Antibody Fv variants against a minor tail protein

Target, a minor tail protein or one domain of it: MSDLKRYRKKPVEIEALQWDGTAERFAELQQWGGLDTFYMERLTDSTDSPRWYDRLCVQTLEGPLSATEGDWIIRGVKGEFYPCKPDIFAATYDEV

Starting antibody Fv: VH: EVQLVQSGAEVKKPGSSVKVSCKASGGSFRMSYFSWVRQAPGQGLEWMGGIIVIEDPANYAQKFQGRVTITADESTSTAYMELSSLRSEDTAVYYCARYDLDSVEDIASWGQGTLVTVSS VL: NFMLTQPHSVSESPGKTVTISCTRSSGSIGDNYIYWYQQRPGSAPTTVIYRNSKRASGVPDRFSGSIDSSSNSASLTISGLKTEDEADYYCQSVDYSAKERVFGGGTKLTVL

Predicted structure:
């Protein structure tokens, strides 16, 4: 009777790698997003009893954001890289 | 400091809809995740869904799929949860919880809760 | 899909130690991180433990979290129990296949 048809929106896909704190994974991240996107920074956790930590930094449009071991690094739908907590990642995405 | 202020209590009739707002201040709204959790009187916590603000779309618990819509408005730094086709069983306190994507800790800031009462 | 089962209530005297269990119905407890929340009456929940055993900032070190693969459960342990610890406690995980946050049923802790 009519040309009415049903359509389903295509699933949205992203790319992601989990940050495990290893040099091998860091090299994979830099190969994926570039040297300007992913770099390591030495930080301290306290002025009272300073201890130095190496933290992964992810360059975003809002400036650099830090990732901790176990976080996922996402290239979002719009191509921007950002960190994401593992429970948030698990509640949002699955492997395809 | 991150703070979340939710909209006020509402009384609704069965079959109607409610839209709860969660106004955020502090931190980066774009680089945050909002989770919506409800709690019926005398009951436990029940997850409804969540949204990474810079991503589209939100994700929903299967129980609420088709009845719940979660959105975020960057221009007002406000997250929303809309629940349609309300039933008396939807009477609950509705919480928003915000996570910063780059936080060192996996902890949330919680809104004060919004009581929604569904009665005929 | 899995469920997290907690005892409905536990009680213990001030100064003693209490353990609240959180048992996973299917799959391994170690496959997904466990989080613990405290909720006092009339208040929103607050995080006590994240990623199985890490204490949230400001949480006393008498709170601890652990995983036991043999019983397929997580535990929240509160030592040196104080009356201010009286609250409801929820464990929570994420079901990867369902993409859902899963809460345990909650445990009312009474300090007598």
């Amino acid at each position: 009777m009519s040309d009415l048809k049903r359509y389903r929106k295509k699933p949205v896909e992203i790319e992601a790698l989990q940050w495990d704190g290893t040099a091998e994974r860091f090299a994979e991240l830099q190969q994926w997003g570039g040297l300007d996107t992913f770099y390591m920074e030495r930080l301290t956790d306290s002025t009272d009893s300073p201890r130095w930590y190496d933290r992964l930094c992810v360059q975003t449009l809002e400036g650099p954001l830090s990732a901790t071991e176990g976080d996922w690094i996402i290239r979002g739908v719009k191509g921007e890289f950002y960190p994401c907590k593992p429970d948030i990642f698990a509640a949002t995405y699955d492997e395809v | 400091e991150v703070q979340l202020v939710q909209s006020g209590a509402e009384v609704k009739k069965p079959g109607s809809s409610v839209k709860v707002s969660c106004k955020a201040s502090g931190g980066s709204f774009r680089m945050s995740y909002f989770s919506w959790v409800r709690q019926a009187p005398g009951q436990g916590l029940e997850w409804m869904g969540g949204i990474i603000v810079i991503e589209d779309p939100a994700n929903y618990a299967q129980k609420f799929q088709g009845r719940v819509t979660i959105t975020a408005d960057e221009s007002t730094s406000t997250a929303y949860m809309e629940l349609s086709s309300l039933r008396s069983e939807d009477t609950a306190v509705y919480y928003c919880a915000r996570y910063d994507l780059d936080s060192v800790e996996d902890i949330a800031s919680w809104g004060q809760g919004t009581l929604v009462t569904v009665s005929s | 899909n899995f469920m997290l089962t907690q005892p409905h209530s536990v009680s213990e005297s001030p100064g003693k130690t209490v353990t609240i269990s959180c048992t996973r119905s299917s799959g391994s407890i170690g496959d997904n991180y466990i989080y613990w929340y405290q909720q006092r009456p009339g208040s929103a929940p607050t995080t006590v433990i994240y990623r199985n055993s890490k204490r949230a900032s400001g949480v006393p070190d008498r709170f601890s979290g652990s995983i036991d693969s043999s019983s397929n459960s997580a535990s929240l342990t509160i030592s040196g129990l104080k009356t201010e610890d009286e609250a409801d406690y929820y464990c929570q995980s994420v079901d990867y296949s369902a993409k859902e946050r899963v809460f345990g049923g909650g445990t009312k802790l009474t300090v007598l």

The site centred on a target helix spanning roughly P86 to T92 and a strand carrying Y82, P83 and C84. Acidic target residues, including E62, E80, D87 and D94, accompanied the hydrophobic surfaces of L65, Y82 and I88. Numbering is sequential along each chain and follows no antibody scheme.

All structures and binding changes here were computed predictions, not measurements. Each design was made from and compared with the parent, the best sequence up to that point.

1. Heavy-chain I52W was combined with light-chain Y35R, and predicted affinity fell sharply. In the parent, the isoleucine lay against target I88 and T92, and the tyrosine against target D87. The variant could not be placed reliably on the target. Crowding at the helix is a plausible cause, but neither mutation can be blamed individually.

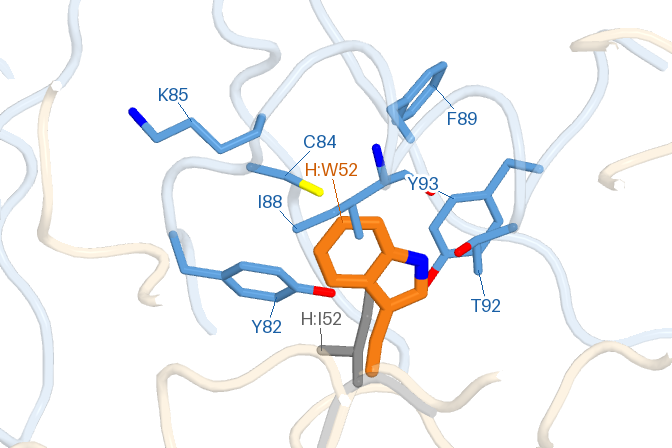
Heavy-chain I52W overlaid on the parent's pose near target Y82, I88 and T92, with the old side chain gray, the new one orange and target residues blue. Only one of the repeated predictions is pictured each time, with dashes for its possible hydrogen bonds; the discussion ignores those that don't recur across predictions.

2. Light-chain Y96S raised predicted affinity and was carried forward. The tyrosine, in CDR-L3, had rested on target A90, whereas serine only grazed target A90 and D94. The contacts do not explain the gain, though the ring may have been awkward to accommodate beside the helix.

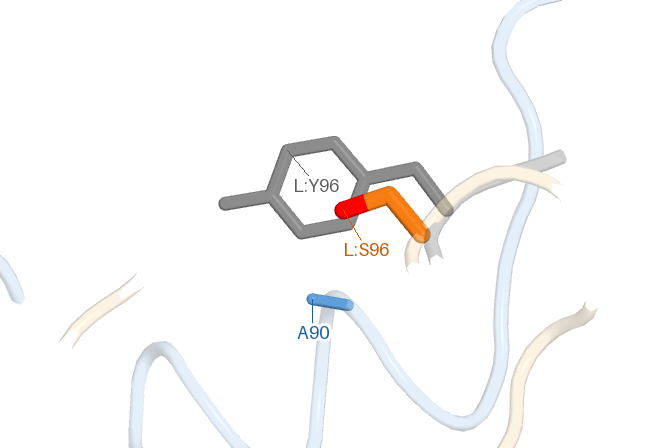
Light-chain Y96S beside target A90.

3. With heavy-chain Y33R, predicted affinity fell steeply. This CDR-H1 tyrosine had packed against target I88, and the arginine variant gave no dependable model of the complex. A flexible, charged side chain was probably a poor substitute for a ring covering hydrophobic surface.

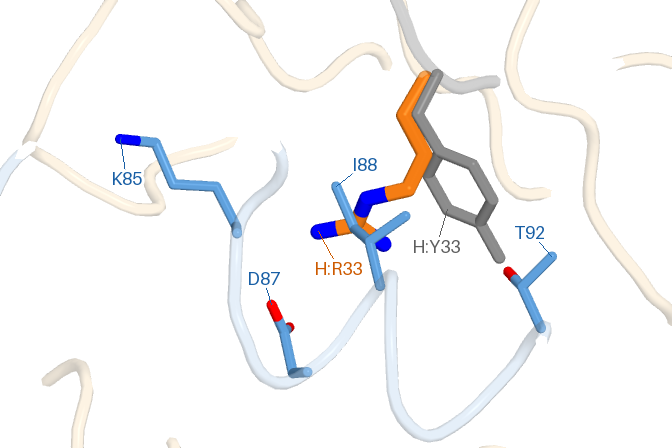
Heavy-chain Y33R overlaid on the parent's pose near target K85, D87, I88 and T92.

4. Heavy-chain V104Y left predicted affinity about level, so the parent was retained. The CDR-H3 valine had only brushed target R55, T68 and K85, while tyrosine settled against R55 and T68. These target loop residues seemed to tolerate extra bulk without rewarding it.

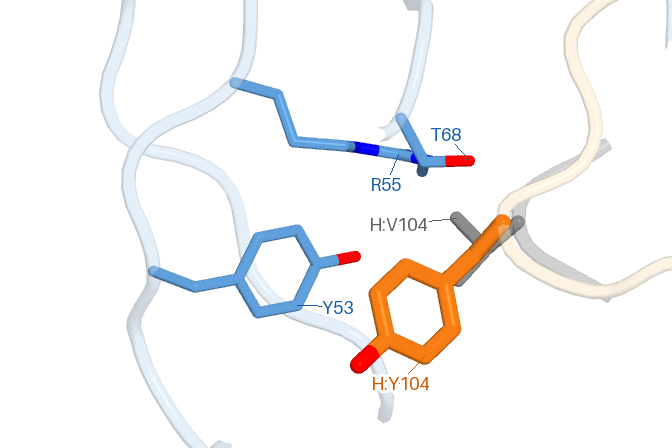
Heavy-chain V104Y with target Y53, R55 and T68.

5. Pairing heavy-chain E55V with light-chain V94E produced a large fall in predicted affinity. In CDR-H2, valine lost the glutamate's hydrogen bond to target Y82 and most of its packing there. In CDR-L3, the new glutamate still touched target D87 and A90 but gave up A91 and set a negative charge beside D87. CDR-H1 also lost contacts with target T60, E62 and E80, although light-chain R101 gained one with target A91. Either the missing bond or charge repulsion could have contributed.

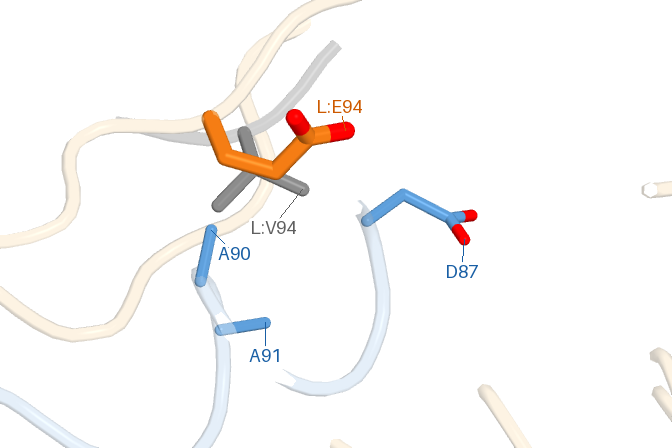
Light-chain V94E with target D87, A90 and A91.

6. Heavy-chain E55I, made alone, lowered predicted affinity greatly. Isoleucine packed against target Y82 and Y93 but could not hydrogen-bond to either. Heavy-chain S28 also lost its hydrogen bond to target E62, heavy-chain R30 lost its salt bridge to target E80, and heavy-chain M31 shifted from target T60 to E62. Hydrophobic contact apparently could not replace the polar interactions.

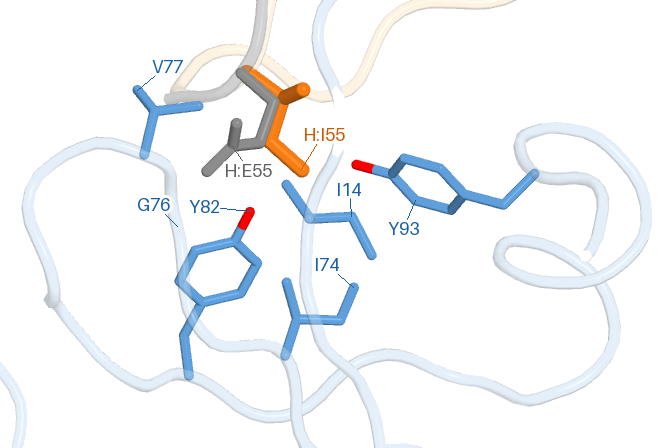
Heavy-chain E55I among target I14, V77, Y82 and Y93.

7. The next design carried heavy-chain E55T, and its predicted affinity fell. Threonine stayed against target Y82 but hydrogen-bonded to target Y93 instead. Packing was lost between heavy-chain M31 and target T60, and between heavy-chain L101 and target C84. The penalty was milder than with isoleucine, suggesting that polarity helped but that glutamate's reach or charge also mattered.

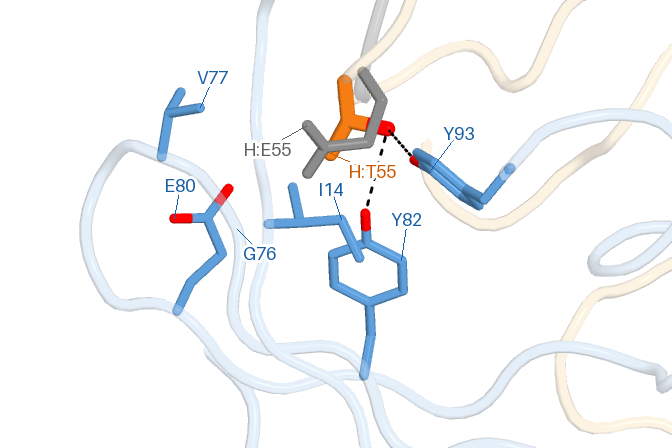
Heavy-chain E55T near target V77, E80, Y82 and Y93.

8. Light-chain E100S and R101L together reduced predicted affinity. The glutamate had made no stable target contact, whereas the arginine had formed a salt bridge with target D87. Both replacements merely skimmed target A91. Loss of the charge pair is the likelier cause, although the mutations were not tested separately.

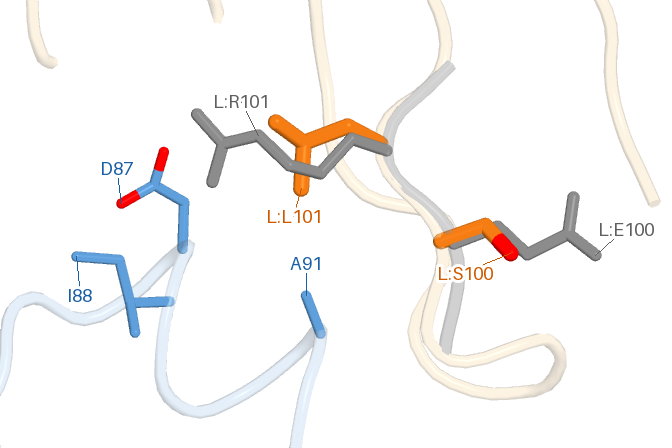
Light-chain R101L and E100S near target D87, I88 and A91.

9. With heavy-chain M31Y, predicted affinity rose, and this design became the parent. The CDR-H1 methionine had lain against target T60, L65 and Y82. Tyrosine kept those contacts, extended to target E62 and hydrogen-bonded to target E80. A broad ring tipped with a hydroxyl seemed to suit this partly hydrophobic, partly acidic patch, even though heavy-chain R30 lost its salt bridge to target E62.

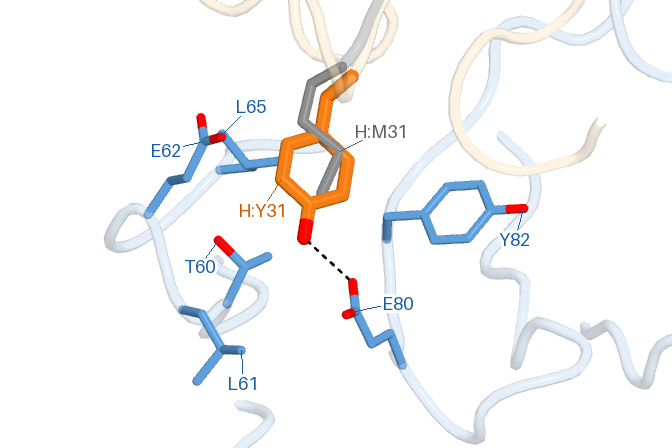
Heavy-chain M31Y with target T60, E62, L65, E80 and Y82.

10. Heavy-chain Y99I made little difference to predicted affinity and was not kept. Both side chains packed against target I88 from CDR-H3, and heavy-chain D106 gained contact with target K85. Hydrophobic contact appeared sufficient here, with or without a ring.

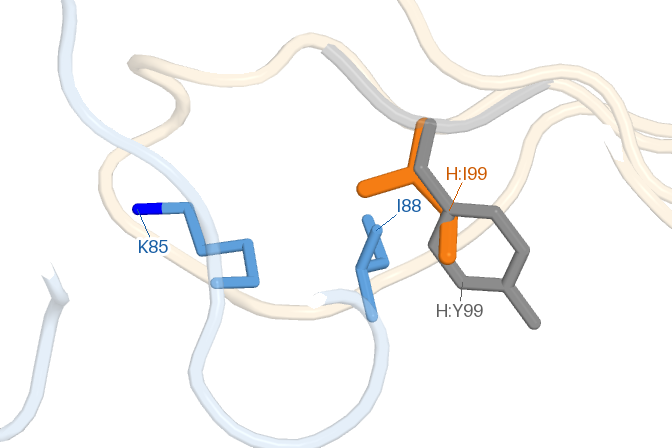
Heavy-chain Y99I beside target K85 and I88.

11. Heavy-chain Y33I sent predicted affinity far below the parent's. Isoleucine still touched target I88, and the only contact lost was between heavy-chain L101 and target C84, which hardly explains so large a fall. Taken with design 3, the result suggests that this position depended on tyrosine's size or flat shape.

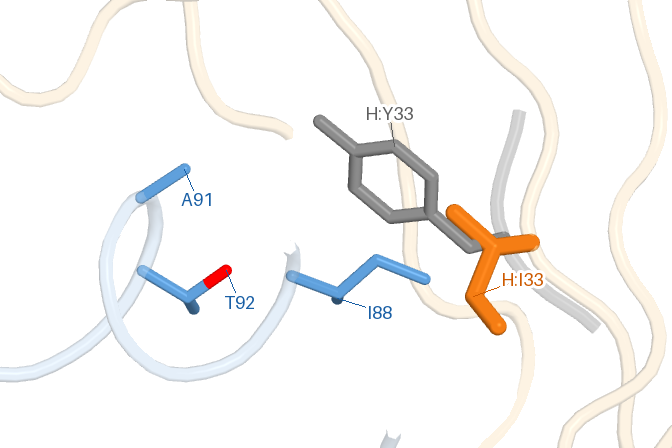
Heavy-chain Y33I with target I88, A91 and T92.

12. Heavy-chain E55I was tried on the parent now carrying heavy-chain Y31, and predicted affinity again fell sharply. As before, the hydrogen bond to target Y82 disappeared, leaving packing against target Y82 and Y93. This time no contacts were lost elsewhere, which strengthened the inference that the glutamate's own interactions mattered.

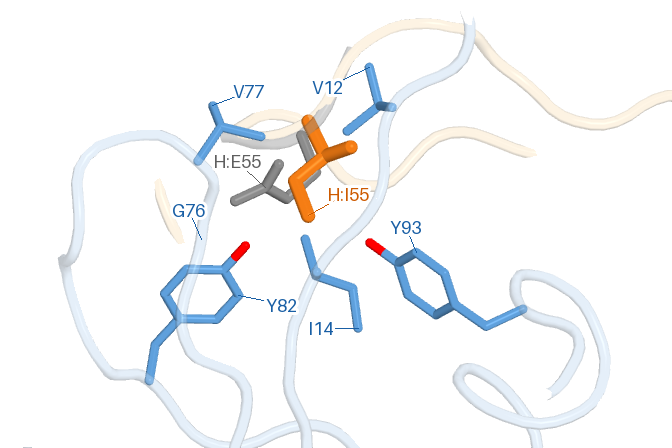
Heavy-chain E55I near target V12, I14, V77, Y82 and Y93.

13. Heavy-chain Y31L lowered predicted affinity. Leucine held on to target E62, L65 and Y82 but lost target T60 and the hydrogen bond to target E80. Heavy-chain R30 regained its salt bridge with target E62, and CDR-H3 picked up target R55 and K85, without making up the difference. Both leucine and methionine thus trailed tyrosine, plausibly because they lacked its ring and hydroxyl.

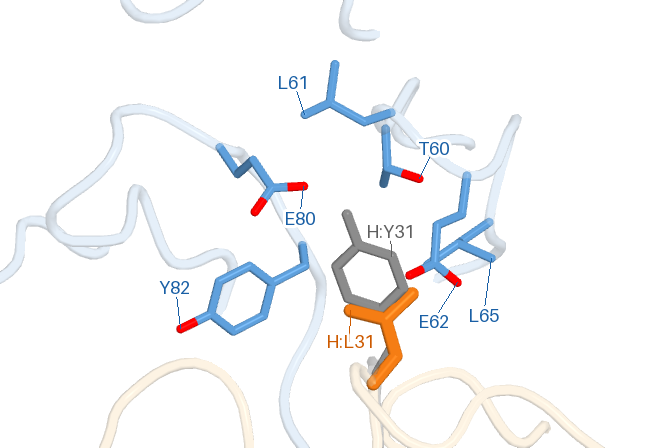
Heavy-chain Y31L with target T60, E62, L65, E80 and Y82.

14. When light-chain V94Y was introduced, predicted affinity dropped steeply. Valine had fitted against target D87, A90 and A91, and tyrosine lost the A90 contact. Alanines let a partner approach a helix closely, so there was probably little room for a large ring. A preference for a small nonpolar residue would also fit design 5.

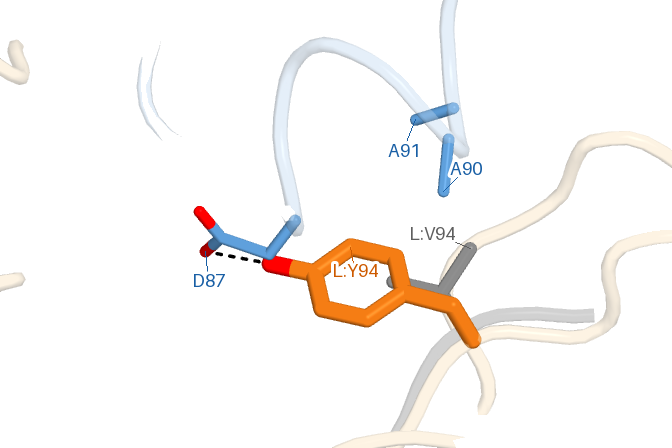
Light-chain V94Y beside target D87, A90 and A91.

15. Heavy-chain L101H and D102G, both in CDR-H3, together raised predicted affinity and were kept. Leucine had packed against target Y82 and C84; histidine lay against target Y82 and P83 and hydrogen-bonded to the P83 backbone. Aspartate had touched target L65 and made a backbone hydrogen bond to target S66, whereas glycine made only glancing contacts. Heavy-chain V104 and D106 gained packing against target R55 and K85 respectively, and light-chain R51 gained a hydrogen bond to target T68. Histidine may have anchored the loop while glycine let it settle, but their contributions could not be separated.

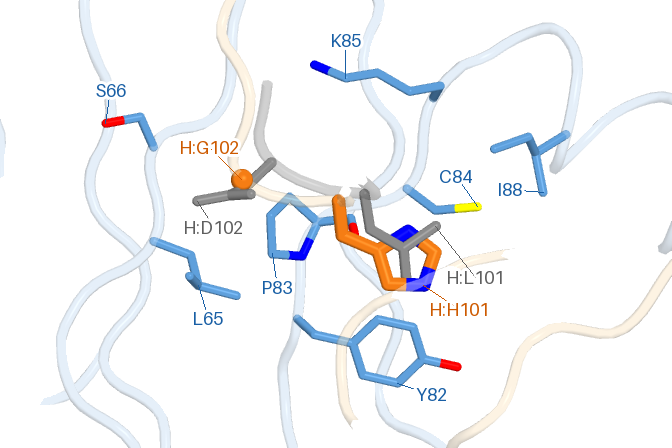
Heavy-chain L101H and D102G with target L65, S66, Y82, P83 and C84.

Design 15 was the best overall, with predicted affinity far above that of the starting Fv and a confidently modelled interface. It carried heavy-chain M31Y, L101H and D102G, and light-chain Y96S.

Final sequence: VH: EVQLVQSGAEVKKPGSSVKVSCKASGGSFRYSYFSWVRQAPGQGLEWMGGIIVIEDPANYAQKFQGRVTITADESTSTAYMELSSLRSEDTAVYYCARYDHGSVEDIASWGQGTLVTVSS VL: NFMLTQPHSVSESPGKTVTISCTRSSGSIGDNYIYWYQQRPGSAPTTVIYRNSKRASGVPDRFSGSIDSSSNSASLTISGLKTEDEADYYCQSVDSSAKERVFGGGTKLTVL

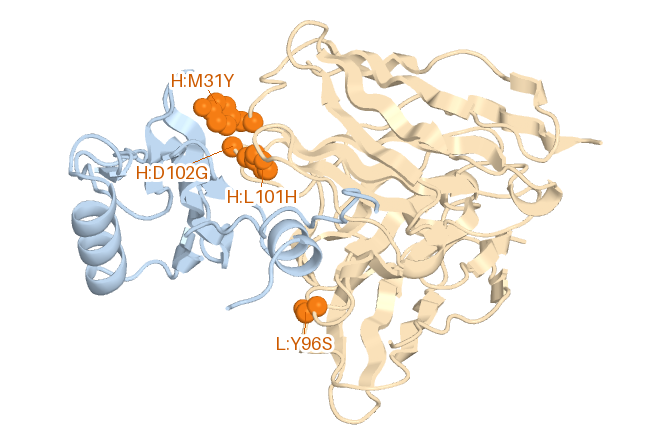
The whole final complex, with the target pale blue, the binder pale orange and side chains that differ from the start shown as orange spheres.

Around target Y82, the predictions favored side chains that combined packing with hydrogen bonding. These were tyrosine at heavy-chain 31, reaching target E80, and glutamate at heavy-chain 55, bonding to target Y82 and, in the final model, the target V77 backbone. Histidine at heavy-chain 101, facing the target P83 backbone, was favored as a pair with glycine at 102.

Along the target helix, the predictions favored tyrosine at heavy-chain 33 against target I88, compact valine at light-chain 94, and serine over tyrosine at light-chain 96. Paired mutations gave weaker support for keeping heavy-chain I52, light-chain Y35 and the salt bridge from light-chain R101 to target D87. Heavy-chain 99 and 104 tolerated the alternatives tried. For predicted affinity, the changes to avoid were a hydrophobic or shorter residue at heavy-chain 55, loss of the ring at heavy-chain 31 or 33, and bulk, or probably negative charge, at light-chain 94.